Student: The target is a bacterial NIPSNAP domain-containing protein.

Target sequence: MKRIAFALVFLTVQAFAAEPPRMLVEIYHIAPGQHTAFLEAIAKYDEANRMAGLPPRQLYVHSDGASWDFLFIQPAETPPDKTAALNAAWEKLGLPSGADFFLSFRQYIASHEDTFVLGPTTAADFLASRKSKKK

Starting minibinder sequence: SDEYAETARDFSEAAAALAGGEGEKKSLAELQKMFKDANDRFDNLVKKTDKKGLAKDKEAKAKFQVVYEGWAKLISVLVKLIFAF

Predicted starting complex, target first:
């Protein structure tokens, strides 16, 4: 009788580094005399975030060095399931949204730069995440 | 001015082209440049906008709304493409 042997290949599960979060970094230069009004506006939009179950923007205030006034870090996208709640919070607080947001909010801003980042992460974790990523 | 209409058309056409297959052929650097250029153009248009005059002119405000919608579509497509890398 012929032998039939099935070798079970042991698939070792390798630990994968978690994909770093997608974040938006915004760097603001504020128009002269508008710093307090800008921060008051941000605080209202952060309250809308809280009402929708979203975190406030992380704020870094310039201390020295480069010339920017404020640096913000936030998730790159609003989760789709939170969009309706966020819009309702903006309406409830009487906050401009859509095109009106840009027309009203830009008055505080001399200039800004936006950039997408991945993080927070470490060098080792980022390298590991690249080895496991498929194109 | 026709600047709103031109800008809105340019944003909408760029978004459609990227979503329709041209985006898969762009490098990360090209996509990042397109993202920066779109935002700079929109920001400059907002800075040039007479906000008080716009509030009194429903036709002009409707045209600006179309610019915003085109910009939002283009940025959405670019973000998805950039994060695919």
């Amino acid at each position: 009788m012929k032998r039939i042997a099935f070798a079970l290949v042991f698939l070792t599960v390798q630990a994968f580094a978690a994909e770093p979060p997608r974040m938006l970094v915004e760097i603001y230069h504020i128009a002269p005399g508008q710093h307090t009004a800008f921060l008051e506006a941000i605080a209202k939009y952060d309250e809308a975030n809280r009402m929708a179950g979203l975190p406030p923007r992380q704020l870094y205030v310039h201390s020295d060095g480069a010339s920017w006034d404020f640096l913000f870090i936030q998730p790159a996208e609003t989760p789709p399931d939170k969009t309706a709640a966020l819009n309702a919070a903006w309406e409830k607080l009487g906050l401009p949204s859509g095109a009106d947001f840009f027309l009203s909010f830009r008055q505080y801003i001399a200039s800004h730069e936006d950039t997408f980042v991945l993080g927070p992460t470490t060098a080792a974790d980022f390298l590991a995440s690249r080895k496991s990523k498929k194109k | 001015s026709d600047e709103y209409a031109e800008t809105a058309r340019d944003f909408s056409e760029a978004a459609a082209a990227l979503a329709g297959g041209e985006g898969e052929k762009k490098s990360l650097a090209e996509l990042q440049k397109m993202f920066k250029d779109a935002n700079d153009r929109f920001d400059n248009l907002v800075k040039k906008t007479d906000k008080k005059g716009l509030a009194k002119d429903k036709e002009a405000k409707a045209k600006f709304q179309v610019v915003y919608e085109g910009w939002a579509k283009l940025i959405s497509v670019l973000v998805k493409l950039i994060f695919a890398f």

All structures and binding outcomes here are computed predictions, not measurements.

Is the design with binder substitutions D43A and A84V an improvement over the start?

Tutor: No, it's a predicted step backward, so the start remains our reference. Alanine cannot keep D43's salt bridge to target R106, while A84 has no stable contact to lose. The new binding pose is too uncertain to say more.

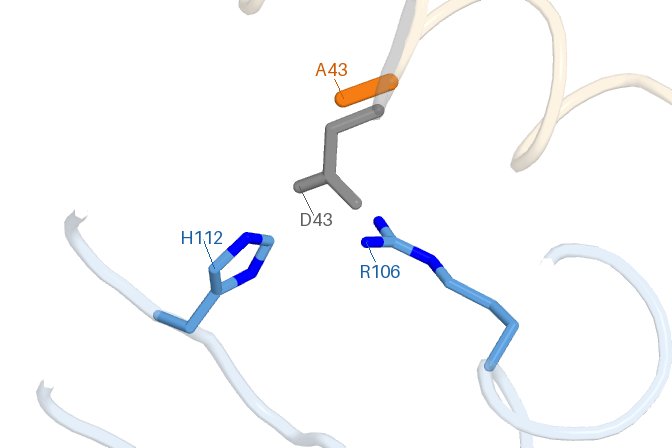
D43A near target R106 and H112, with the old side chain gray, the new one orange and target residues blue. Only one of the repeated predictions is pictured each time, with dashes for its possible hydrogen bonds; some don't hold up in repeat predictions, and the text doesn't count them.

Student: Do F35R and F42W strengthen the binder's hold?

Tutor: Yes, predicted binding strengthens greatly, and this becomes the reference. On the binder's second helix, R35 still lies against target F116 and adds a salt bridge to target D114. W42 offers target F102 a larger ring. Either substitution could drive the gain.

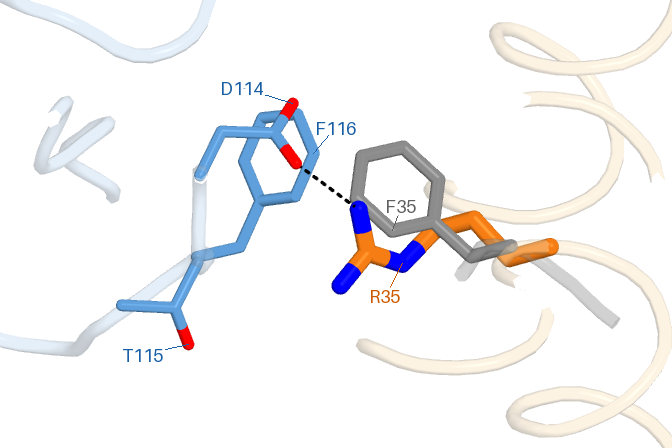
F35R beside target D114, T115 and F116.

Student: What is the expected outcome of K61R with Y68R?

Tutor: Probably much diminished binding. In the reference's third helix, K61 pairs with target D100, and Y68 covers target G98, A99 and F102. Arginine preserves the charge at 61 but may suit that nonpolar patch poorly, though no reliable pose emerges to confirm it.

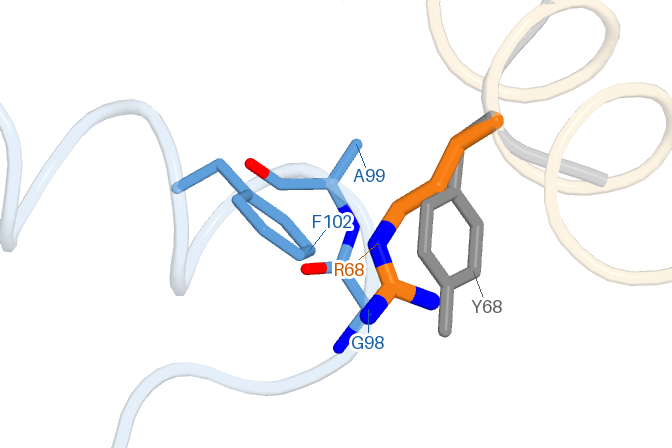
Y68R laid onto the reference's pose, near target G98, A99 and F102.

Student: Is Y68S with A84Q an improvement?

Tutor: No, it's a large predicted step backward. Serine reaches only target A99, giving up G98 and F102, which suggests the ring's coverage matters. Binder position 84 just grazes target K133 either way.

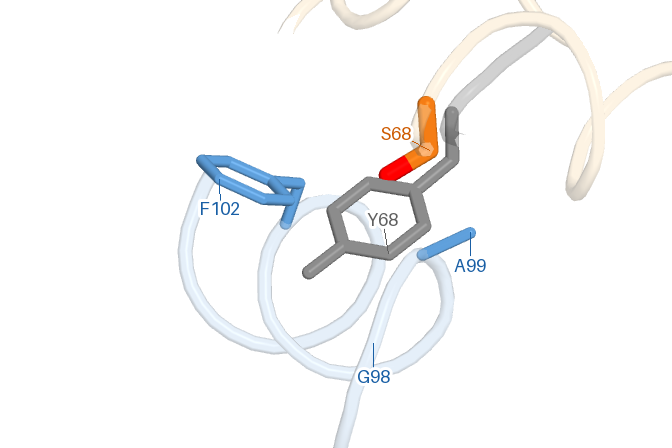
Y68S beside target G98, A99 and F102.

Student: Do K47Y and Y68N strengthen binding?

Tutor: No, modelled binding gets weaker. Binder N68 hydrogen-bonds to the backbone of target A99 but loses target F102, while Y47 settles against target R106. Backbone hydrogen bonds to R106 also disappear, and the new contacts apparently don't cover the losses.

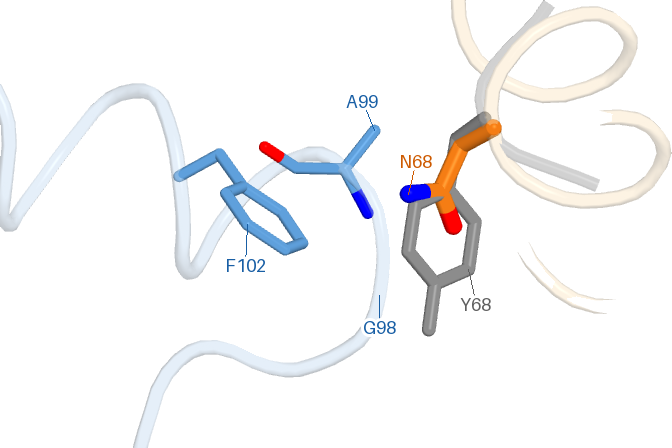
Y68N with target G98, A99 and F102.

Student: What should we expect from K47I with F64L?

Tutor: Probably improved binding, and this becomes the reference. Binder K47 hardly meets target R106, whereas isoleucine rests against it, plausibly helped by removing a like charge. L64 keeps phenylalanine's contacts with target A99 and L103, and binder W42 now reaches A99 too. The two substitutions' effects can't be separated.

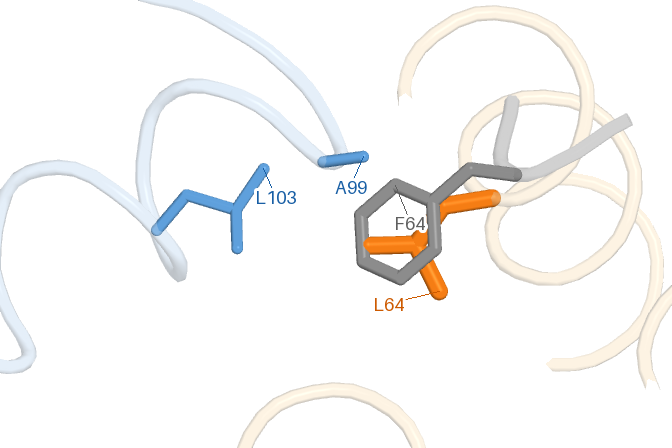
F64L beside target A99 and L103.

Student: Does T49F with F83I improve on that reference?

Tutor: No, it's a computed step backward. Binder position 49 meets target L103 with either side chain. Late in the third helix, F83 spans target R22, F116, V117 and L118 and makes a backbone hydrogen bond with K133. Isoleucine loses V117 and that bond, perhaps because it fills the site less fully.

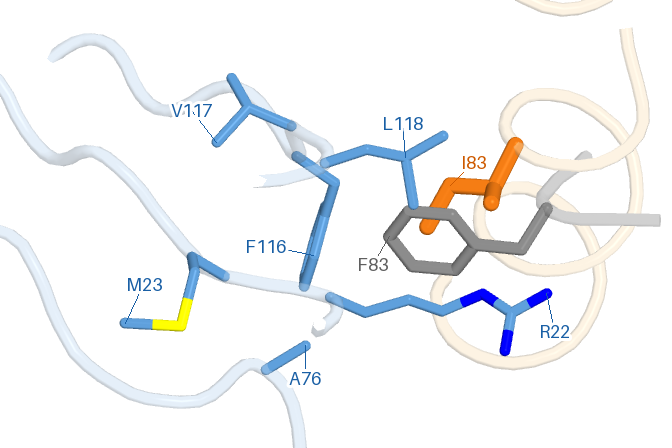
F83I among target R22, F116, V117 and L118.

Student: Do R35K and F83A tighten the hold?

Tutor: No, predicted binding gets weaker. Lysine stays against target F116 but lacks the hydrogen bond that R35 makes to target D114's backbone in this reference. Alanine only brushes target R22 and K133, giving up the ring's broad contact.

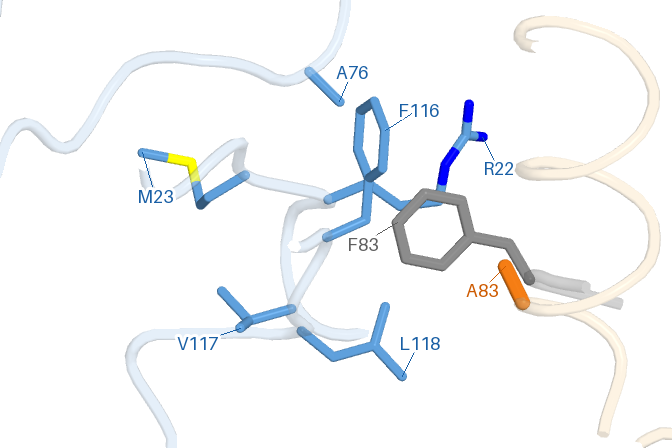
F83A near target R22, F116, V117 and L118.

Student: What is the expected outcome of F83A with F85R?

Tutor: Probably greatly diminished binding. Besides losing the ring at 83, the binder gives up F85's backbone hydrogen bond with target R130, and R85 finds no lasting partner. A positive charge may be unwelcome near target R130 and K133.

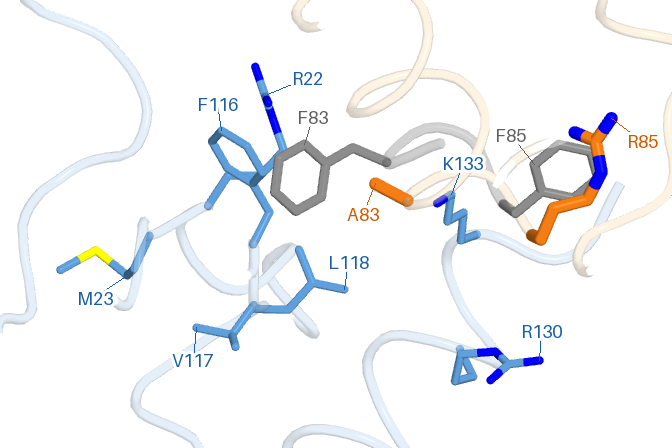
F83A and F85R with target R22, F116, R130 and K133.

Student: Is V79I with F83A an improvement?

Tutor: No, it's a predicted step backward. Binder position 79 touches target F116 either way. A83 keeps target R22 and the K133 bond but loses F116, V117 and L118, and the extra carbon at 79 apparently cannot replace that hydrophobic contact.

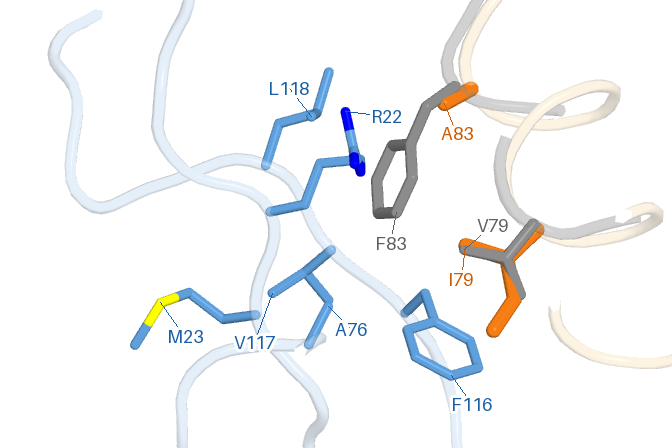
F83A and V79I near target R22, F116, V117 and L118.

Student: Do R35D and I75L strengthen the interaction?

Tutor: No, it weakens in the prediction. Aspartate loses the backbone bond to target D114, whose charge may repel it, and scarcely reaches target F116. Leucine also drops I75's contact with F116, so shape may matter even between similar side chains.

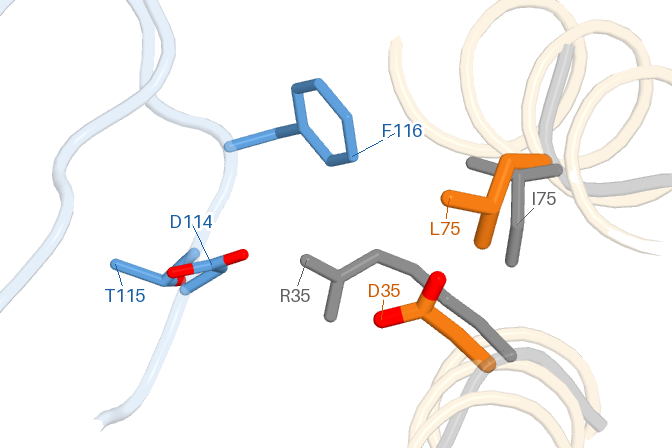
R35D and I75L beside target D114, T115 and F116.

Student: What is expected of V46D with Q65F?

Tutor: Probably far weaker binding, with a shifted pose. Binder V46 nestles against target F102, L103 and R106, but aspartate holds none of them, likely because charge fits that largely hydrophobic spot poorly. F65 leans on target A99 instead of hydrogen-bonding to its backbone.

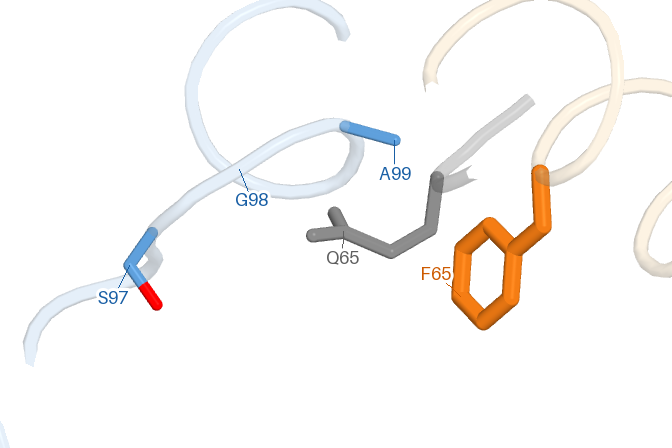
Q65F near target S97, G98 and A99.

Student: Is the V46M and F85Q design an improvement?

Tutor: No, it's a large computed step backward. Methionine keeps only target F102, hinting that hydrophobicity alone isn't enough at 46. Q85 loses the backbone bond with target R130, and neighboring A84 loses its bond with target K133.

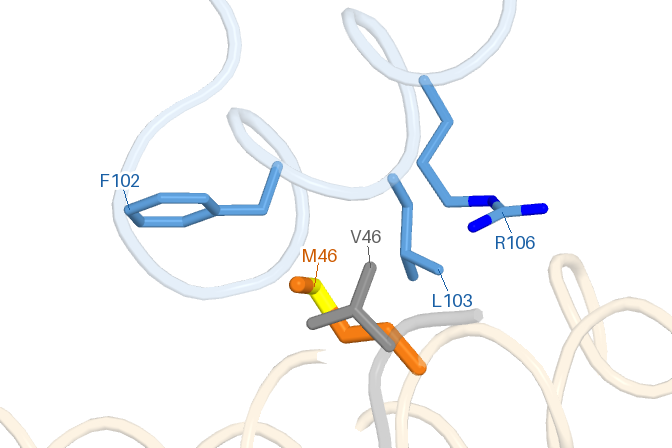
V46M beside target F102, L103 and R106.

Student: Do F83A and F85H strengthen binding?

Tutor: No, modelled binding gets weaker. A83 merely skims target R22 and K133, and H85 skims target R130 without the backbone bond. The binder's tail seems to lose much of its grip.

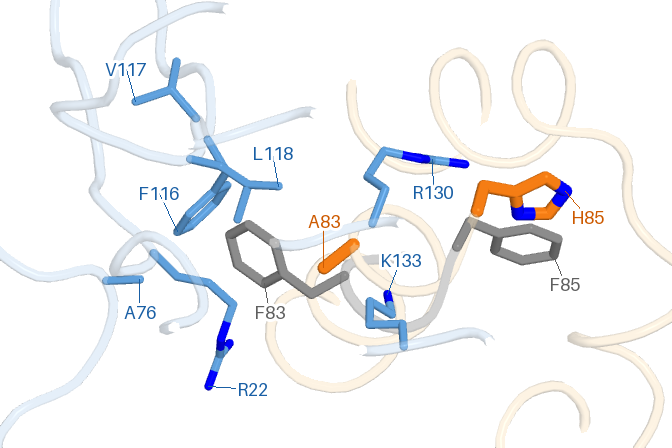
F83A and F85H with target R22, F116, R130 and K133.

Student: What is the expected outcome of D50R with F83A?

Tutor: Probably unchanged binding, so the reference stays. R50 gives up D50's salt bridge to target R106, but lies along target L103, R106 and Q107 and hydrogen-bonds to L103's backbone. Binder D43 takes up a salt bridge to R106. These gains may offset the missing ring at 83.

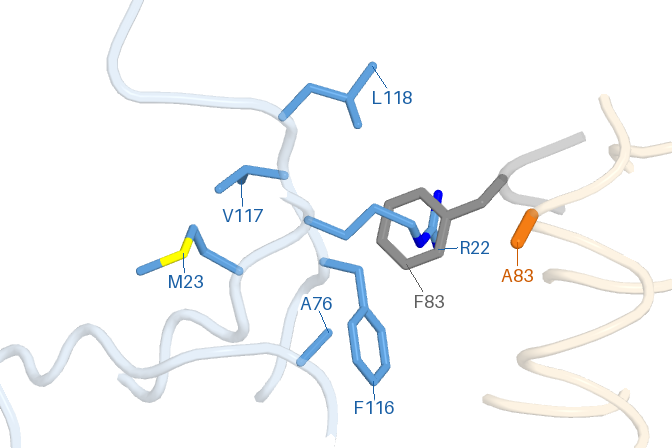
F83A beside target R22, F116, V117 and L118.

Student: Is I75V with F83S an improvement?

Tutor: No, it's a predicted step backward. Valine still reaches target F116. Serine retains target R22 and the K133 bond but abandons F116, V117 and L118, which looks like the greater cost.

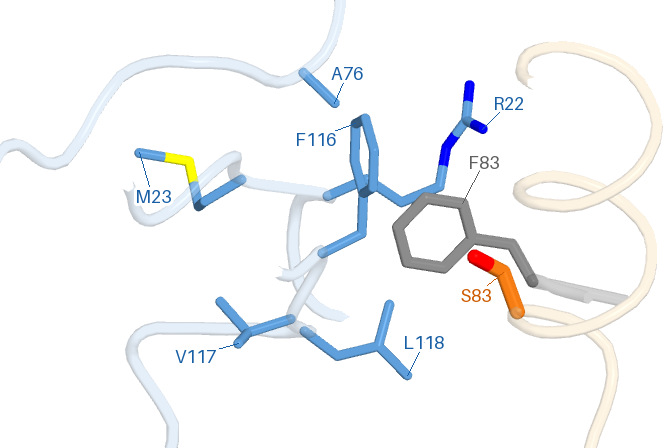
F83S among target R22, F116, V117 and L118.

Student: Do Q65R and A84L strengthen the hold?

Tutor: No, computed binding gets weaker. R65 trades the hydrogen bond to target A99's backbone for a salt bridge with target D100, while binder K61 loses its own bridge to D100, so the pairing seems merely transferred. L84 keeps the backbone bond with target K133.

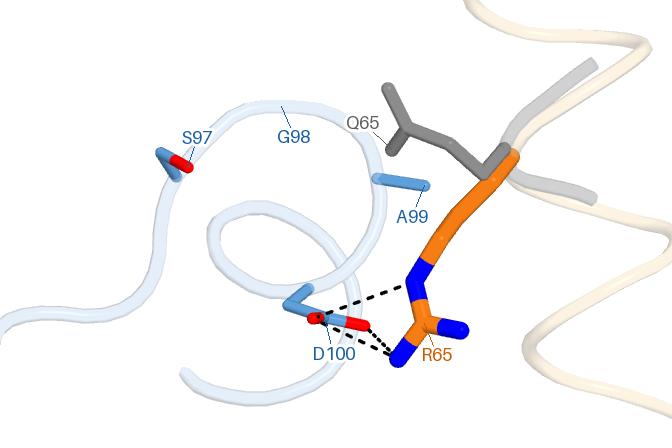
Q65R near target A99 and D100.

Student: Which design is best overall?

Tutor: The one carrying F35R, F42W, K47I and F64L. It is predicted to bind far better than the start, with a confidently modelled interface.

Its sequence: SDEYAETARDFSEAAAALAGGEGEKKSLAELQKMRKDANDRWDNLVIKTDKKGLAKDKEAKAKLQVVYEGWAKLISVLVKLIFAF

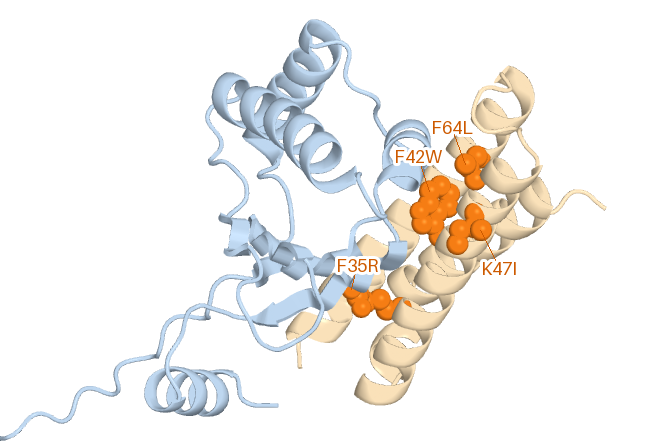
The final complex, with the target pale blue, the binder pale orange and side chains that differ from the start as orange spheres.

Student: What does this target want from a binder?

Tutor: Since the substitutions come in pairs, each position's role is an inference. The predictions favor covering two hydrophobic patches. On the target helix bearing A99, F102 and L103, they favor binder aromatics at 42, 68 and 71, compact valine at 46 and leucine at 64. Around the edge, binder I47 and D50 meet target R106, K61 pairs with target D100, and Q65 bonds to target A99's backbone.

On the target strand around F116, they favor binder arginine at 35, which also reaches target D114, branched hydrophobic residues at 75 and 79, and phenylalanine at 83. Keeping F85 near target R130 is favored too.

Designs tend to fare worse in the predictions when they replace the rings at binder positions 68, 83 or 85, put an acid at 35 or 46, or lengthen the side chain at 46.